Nanobody variants against a Sphingomonadaceae lumazine-binding protein

The starting design was a 115-residue nanobody (VHH) that sat with all three CDR loops against a lumazine-binding protein from Sphingomonadaceae. CDR1 lay on a helix, CDR2 ran along a strand, and CDR3 reached a largely hydrophobic patch on the strands nearby. All structures and outcomes here came from computation, and none was measured in an experiment.

Target sequence: MTDLSNGFGDHAEIARLIGRYVDGARAGDSGPMREVFSDEATICGFLGPDKFAGPIEMLFAYVDGAGPSPDIVVSIRSIQCLDGIASAVVAARHWGGHDFEDILSFVKFGAEWKIVAKTFRLVA

Starting design: QLQLVESGGGLVQAGGSMRLSCAASRNVLILRVGWHRQAPGKQRELVAKISFTSTDYADSVKGRFTISRDNTKNTVYLQMNSLKVEDTAVYYCAATVAFGSQTYWGQGTQVTVSS

Structure prediction before any mutation:
């Protein structure tokens, strides 16, 4: 296997996409998120007892309506890259006063990586 | 903080249809929204609710009423089909912000079903 340099480049690009996603959460502005999520992306999880699942536009609307999270702290727990697909585990603290854990899925479309799925849980 | 304005009520014959609208001053995706009704001399009762992508209905309206949401208009709808005289009531929109505990109420809209 000779793709170590691709692995490093892909890992860095995945981290960059997560950074833009977090920028949107911090600002309460879906603009940065729209740059890095694919049009076909989905979200699935629960906000307390209620299912929050559907097209990624639901996340964008929530973020735009909920306002900024200036104190957000995010940890990337892992990034796993394969050829043309990836996943990441991300923990967020102080997102709207709450803590979340995400599993994000990524696909490379041509030359560009995009987030294609966010699954999440509310921690507290 | 949160303002809710109902519209769409009026007079309708039994068996008819009517759609109520609840316009919100905040993005409806961050709200848990319910439609309640109060007939003369009765307690206010929940008839339908939408919480993000979950919906629920009172048994008396299941199959006849549908709650839905248009995120681009910040509006929640109650589609009422196969209306009965006993559906006559003032209909209120109520909402709670996602993790909040305070319920906000609209002013209500009258629905009158004539036989």
């Amino acid at each position: 296997m000779t793709d170590l340099s691709n692995g490093f480049g892909d890992h860095a690009e995945i981290a960059r996409l997560i950074g833009r996603y977090v920028d949107g959460a911090r600002a309460g502005d879906s603009g940065p998120m729209r740059e890095v999520f694919s049009d076909e992306a989905t979200i699935c999880g629960f906000l307390g007892p209620d299912k929050f699942a559907g097209p990624i536009e639901m996340l964008f609307a929530y973020v735009d309506g909920a306002g900024p999270s200036p104190d957000i702290v995010v940890s990337i727990r892992s990034i796993q890259c394969l050829d043309g697909i990836a996943s990441a585990v991300v923990a967020a603290r102080h997102w709207g006063g709450h803590d979340f854990e995400d599993i994000l899925s990524f696909v490379k479309f041509g030359a560009e990586w995009k987030i294609v799925a966010k699954t999440f849980r509310l921690v507290a | 903080q949160l303002q809710l304005v109902e519209s769409g009520g009026g007079l309708v014959q039994a068996g008819g249809s009517m759609r109520l609208s609840c316009a919100a001053s905040r993005n409806v995706l961050i709200l848990r929204v319910g439609w309640h009704r109060q007939a003369p001399g009765k307690q206010r009762e929940l008839v339908a609710k939408i919480s993000f992508t979950s919906t629920d209905y009172a048994d008396s309206v299941k199959g006849r009423f549908t709650i839905s949401r248009d995120n681009t208009k910040n509006t929640v709808y109650l589609q009422m089909n196969s209306l009965k005289v006993e559906d006559t009531a003032v209909y209120y929109c109520a909402a709670t912000v996602a993790f909040g505990s305070q319920t906000y109420w609209g002013q209500g809209t009258q629905v009158t079903v004539s036989s």

Residues are numbered sequentially along each chain, without an antibody scheme. In CDR1, Leu29 rested on target Met58 and Ala61, and Ile30 on target Tyr62 and Gly65. Binder Arg32 formed a salt bridge with target Asp50 and a hydrogen bond to the backbone of target Leu47. In CDR2, Ser51 lay against target Asp50, Phe52 covered target Leu47, Asp50 and Phe52, and Thr53 and Ser54 hydrogen-bonded to the strand's backbone. In CDR3, Phe99 met target Leu47, His98 and Leu122. Each candidate was made from and compared with the incumbent, the best design up to that point.

The first candidate, Ala98Trp in CDR3, ranked far worse than the starting design. The alanine had only grazed target Tyr62, and with tryptophan the nanobody could not be placed reliably. The indole may have needed more room than the position offered.

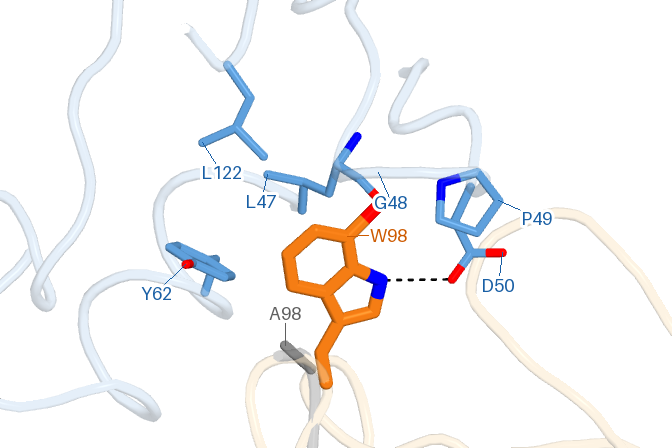
Ala98Trp, with the old side chain in gray, the new one in orange, and target residues including Leu47, Asp50 and Tyr62 in blue. The close-ups each come from a single predicted structure, whose polar contacts are dashed; some don't hold up in repeat predictions, and the text doesn't count them.

Ser54Gly in CDR2 was predicted to diminish binding greatly. The serine had hydrogen-bonded to the backbone of target Lys51, and the glycine variant had no dependable pose. Glycine lacks a side chain and makes a backbone more flexible, which may have loosened the loop.

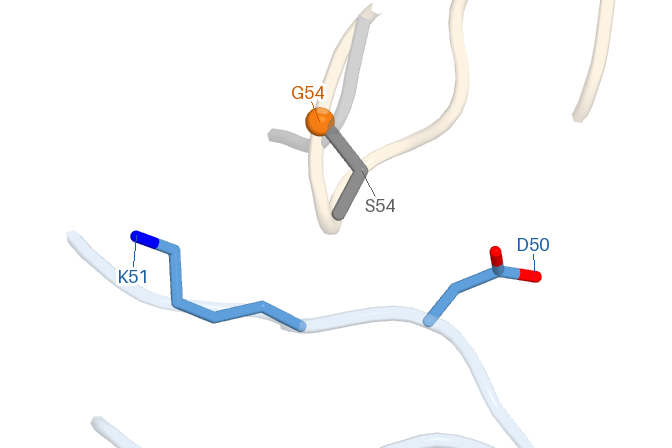
Ser54Gly laid onto the earlier design's pose, beside target Asp50 and Lys51.

Asn27Met in CDR1 gave a much poorer predicted binder. The asparagine had only brushed target Ala61, yet methionine left the complex without a trustworthy model. So slight a contact did not explain so large a loss.

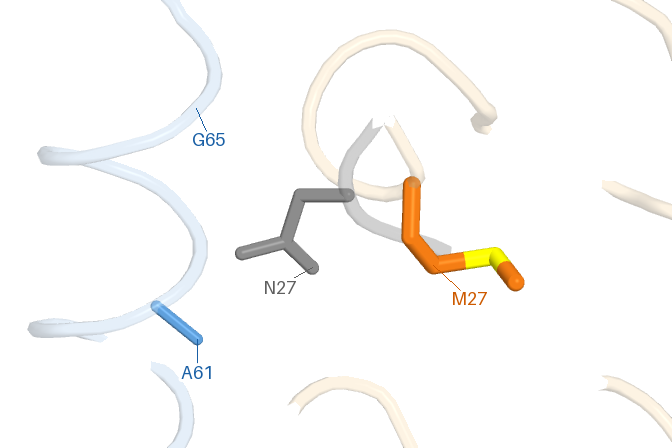
Asn27Met laid onto the earlier design's pose, near target Ala61 and Gly65.

Thr53Asp in CDR2 was far inferior by the score. The threonine had paired backbone to backbone with target Lys51, made further hydrogen bonds to the main chain of Lys51 and Ala53, and leaned on Ala53 and Met58. No convincing arrangement emerged with aspartate, whose charge probably sat poorly beside backbone carbonyls and nonpolar side chains.

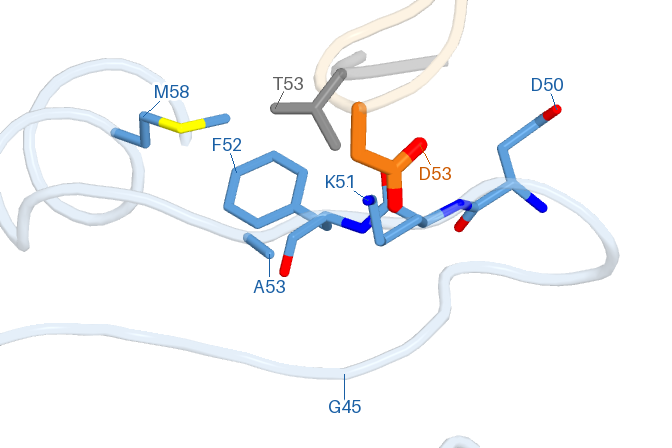
Thr53Asp laid onto the earlier design's pose, with target Lys51, Ala53 and Met58.

Leu29Met and Phe99Tyr, made together, ranked about level with the starting design, which remained the incumbent. Met29 kept the leucine's contacts and also reached target Phe52 and Tyr62. Tyr99 hydrogen-bonded to the backbone of target Leu47 and Gly48 and exchanged packing on Leu122 for Gly48, while binder Phe52 gained target Tyr62. The added contacts brought no net benefit, although one substitution could have offset the other.

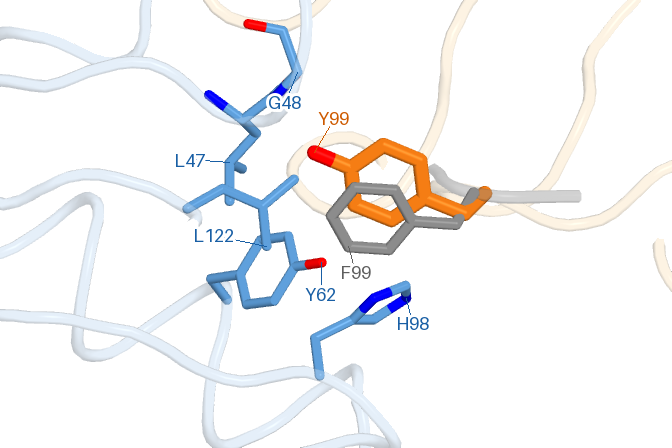
Phe99Tyr among target Leu47, Gly48, His98 and Leu122.

Phe99Leu was predicted to boost binding, and this candidate became the incumbent. Leucine lay against target Leu47, His98 and Leu122, as phenylalanine had. Binder Ile30 gained target Ala61, while binder Thr53 lost its backbone pairing with target Lys51 and its packing on Ala53. Since position 99 kept the same partners, the smaller, branched side chain may simply have fitted them better than a flat ring.

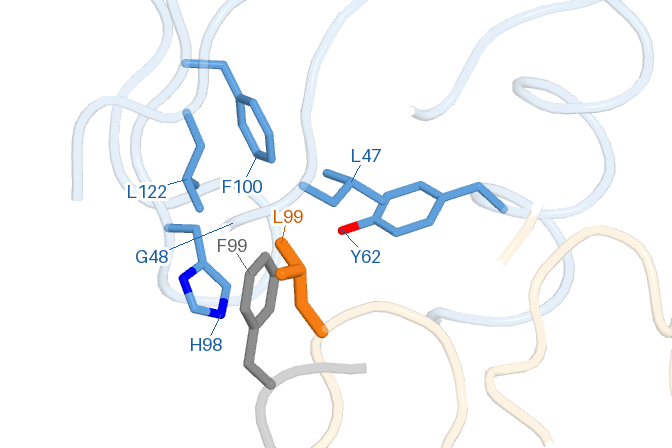
Phe99Leu among target Leu47, His98, Phe100 and Leu122.

With Ser51Leu and Phe52Tyr together in CDR2, the modelled interaction got weaker. Leu51 scarcely reached target Asp50, on which the serine had rested. Tyr52 stayed on target Asp50 and Phe52 but lost Leu47, and binder Arg32 lost its hydrogen bond to that residue's backbone. The extra bulk may have shifted the loop, but the cost could not be assigned to either substitution.

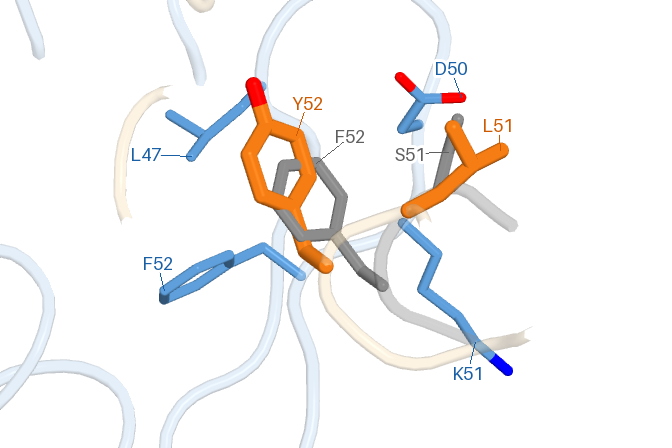
Ser51Leu and Phe52Tyr beside target Leu47, Asp50, Lys51 and Phe52.

Ile30Met in CDR1 ranked worse than the incumbent. Isoleucine had touched both Ala61 and Tyr62 on the target helix, whereas methionine held only Tyr62. A stiff, branched side chain probably covered this surface better than a flexible, linear one.

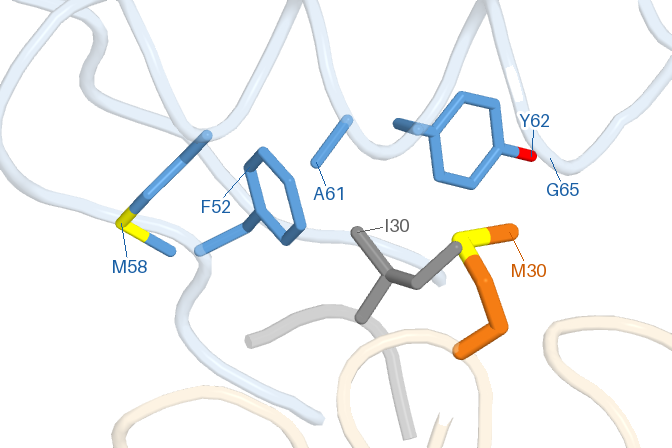
Ile30Met near target Met58, Ala61, Tyr62 and Gly65.

The candidate carrying Leu29Val and Ser54Glu was superior by the score, and both substitutions were carried forward. In the previous incumbent, Leu29 had rested on target Met58 and Ser54 had no longer made a steady contact. Val29 now sat on target Ala61 and Tyr62, and Glu54 lay against target Lys51, where opposite charges may have helped, although no salt bridge appeared. Binder Asn27, Ile30 and Arg32 gained packing on target Gly65, Ala66 and Asp50, respectively, while Ile30 lost target Ala61 and Arg32 its hydrogen bond to target Leu47. Neither substitution was tried alone, so the credit belonged to the pair.

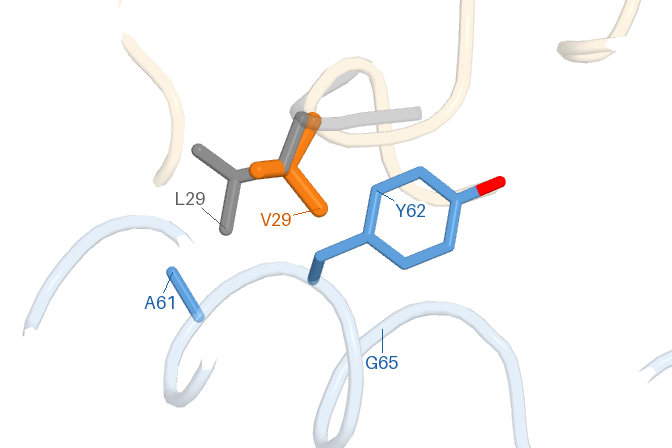
Leu29Val, with the old binder laid onto the new pose, beside target Ala61, Tyr62 and Gly65.

Arg32Tyr in CDR1 was predicted to diminish binding sharply. The arginine had lain against target Asp50 and formed a salt bridge with it, and the tyrosine variant found no reliable position on the target. A neutral ring cannot replace that charge pair, which suggested that the salt bridge was an anchor.

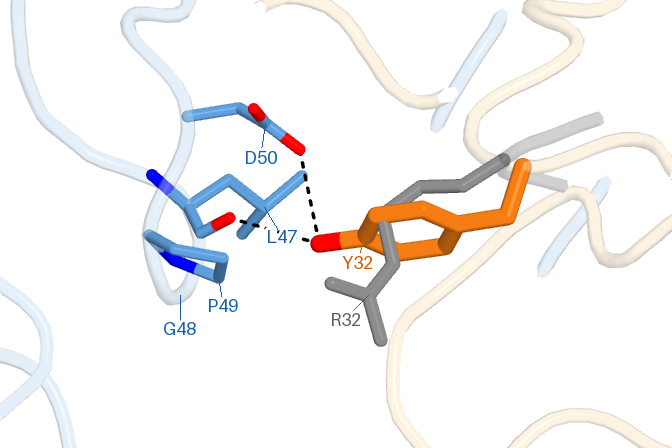
Arg32Tyr beside target Leu47, Gly48, Pro49 and Asp50.

Val29Tyr made a poorer predicted binder. Tyrosine touched target Ala61 and Tyr62 just as valine had, and the differences appeared in CDR2. Binder Ser51 left target Asp50, and binder Thr53 gained target Met58 but lost its hydrogen bond and packing with Lys51. The larger ring may have tilted the nanobody away from the strand.

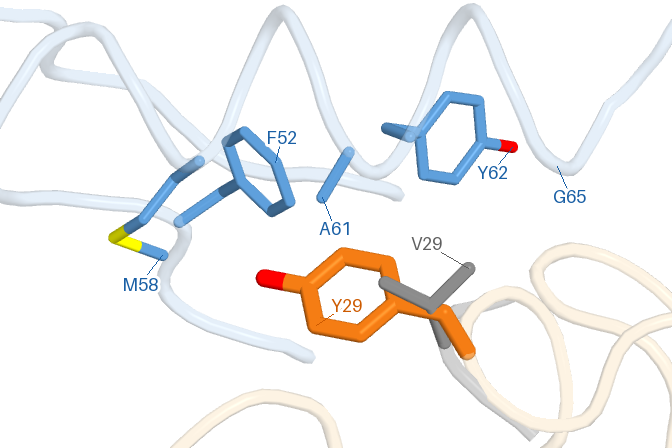
Val29Tyr near target Met58, Ala61 and Tyr62.

Thr53Ser ranked better and was kept in the new incumbent. Like the threonine before it, serine hydrogen-bonded to the backbone of target Lys51 and Ala53 and rested on Lys51, so the contacts did not account for the gain. Keeping the hydroxyl while shedding a methyl group may have eased the fit.

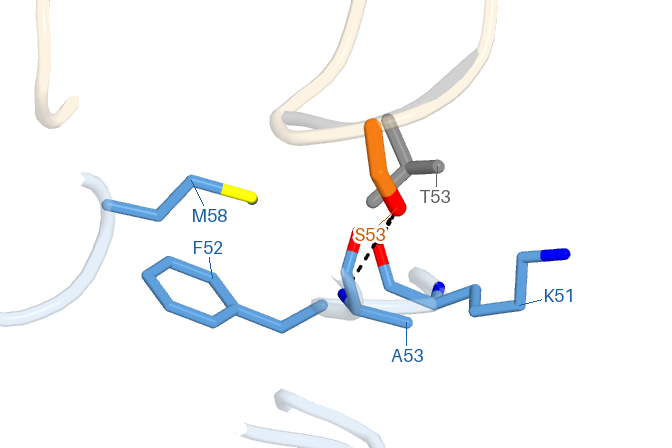
Thr53Ser beside target Lys51, Phe52, Ala53 and Met58.

With Leu99Asn, the modelled interaction got much weaker. Leucine had nestled among target Leu47, His98 and Leu122, and asparagine yielded no credible complex. The two side chains are similar in size, which pointed to polarity as the likely problem.

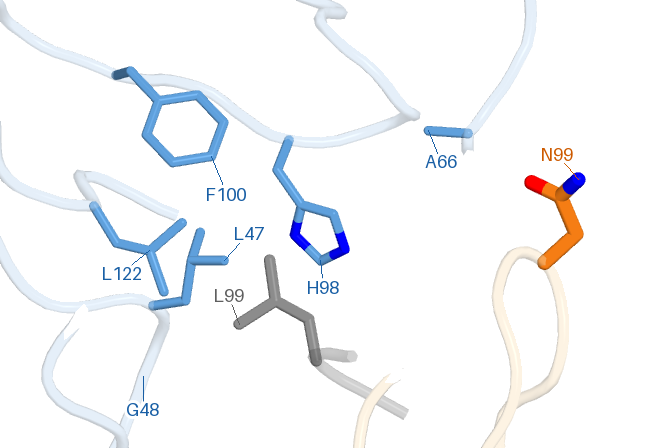
Leu99Asn laid onto the earlier design's pose, with target Leu47, His98, Phe100 and Leu122.

Leu99Thr was far inferior to the incumbent by the score. Threonine touched target His98 and hydrogen-bonded to it, but no longer reached Leu47 or Leu122. Binder Ser51 gained a hydrogen bond to target Asp50, and binder Glu54 gained one to the backbone of target Lys51 while coming close to the like charge of Asp50. The new polar contacts apparently could not make up for that repulsion and the lost hydrophobic packing.

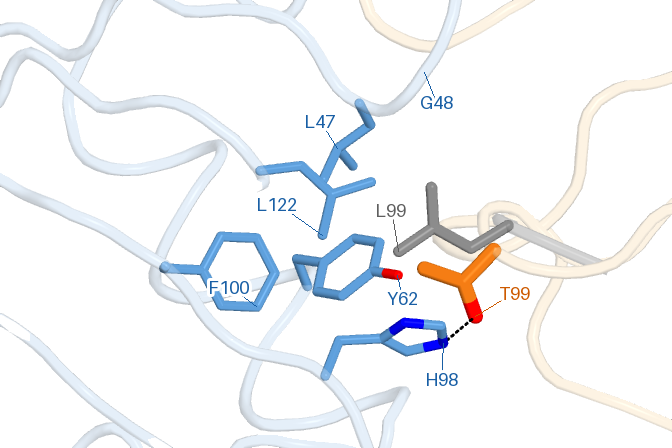
Leu99Thr among target Leu47, His98, Phe100 and Leu122.

Ala98Trp, this time made in the incumbent carrying Ser53, ranked far worse. Alanine had rested on target Tyr62 alone, whereas tryptophan spread over Leu47, Asp50, Phe52 and Tyr62. Binder Ser51 gained a hydrogen bond to target Asp50, and binder Phe52 traded target Leu47 for Met58. However, binder Asn27 lost a hydrogen bond to the backbone of target Gly65, and binder Arg32 its packing on Asp50. The indole seemed to win its contacts by displacing its neighbours.

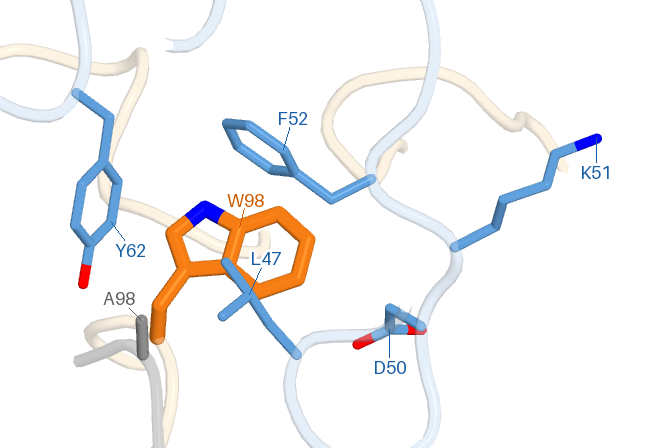
Ala98Trp beside target Leu47, Asp50, Phe52 and Tyr62.

Val29Trp gave a much poorer predicted binder. Tryptophan lay on target Met58 and Ala61, giving up the valine's contact with Tyr62, and binder Asn27 lost its hydrogen bond to target Gly65. Together with the tyrosine result, this suggested that large rings here disturbed the seating of the loops.

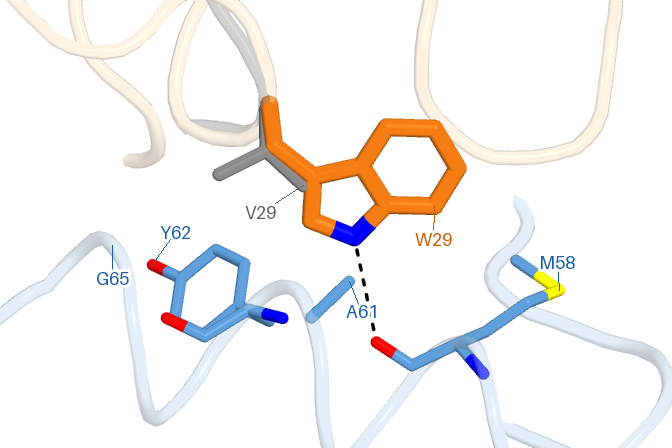
Val29Trp near target Met58, Ala61, Tyr62 and Gly65.

The best design overall combined Leu29Val, Thr53Ser, Ser54Glu and Phe99Leu. It ranked far better than the starting design, and its interface was predicted with confidence.

Final design: QLQLVESGGGLVQAGGSMRLSCAASRNVVILRVGWHRQAPGKQRELVAKISFSETDYADSVKGRFTISRDNTKNTVYLQMNSLKVEDTAVYYCAATVALGSQTYWGQGTQVTVSS

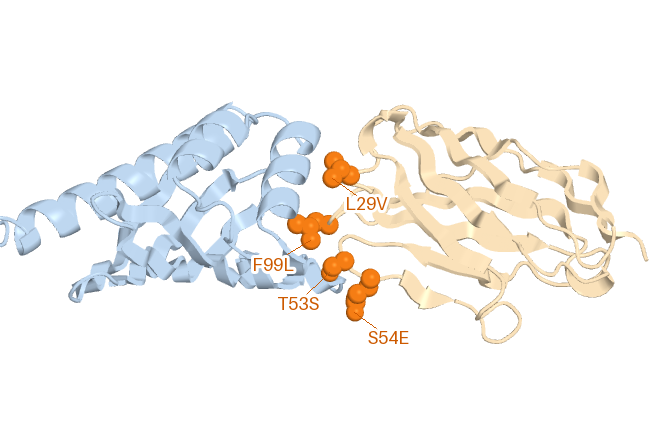
The whole final complex, with the target in pale blue, the binder in pale orange and the side chains that differ from the start as orange spheres.

On the target helix, the predictions favored compact, branched hydrophobic side chains, with binder Val29 on Ala61 and Tyr62 and binder Ile30 on Tyr62, Gly65 and Ala66, supported by a hydrogen bond from binder Asn27 to the Gly65 backbone. Along the strand they favored a positive Arg32 opposite target Asp50, a small Ser51 beside a nonpolar Phe52, and a small hydroxyl side chain at position 53 to bond with the backbone of target Lys51 and Ala53. Glu54 beside target Lys51 was favored in combination with Val29. In CDR3 they favored a small Ala98 and an aliphatic Leu99 on target Leu47, His98 and Leu122.

The predictions went against large rings at binder positions 29 and 98, methionine at 27 or 30, tyrosine in place of Arg32, leucine at 51 paired with tyrosine at 52, aspartate at 53, glycine at 54 and small polar residues at 99. In general they favored modest side chains that let all three loops stay seated over larger ones that touched more of the target.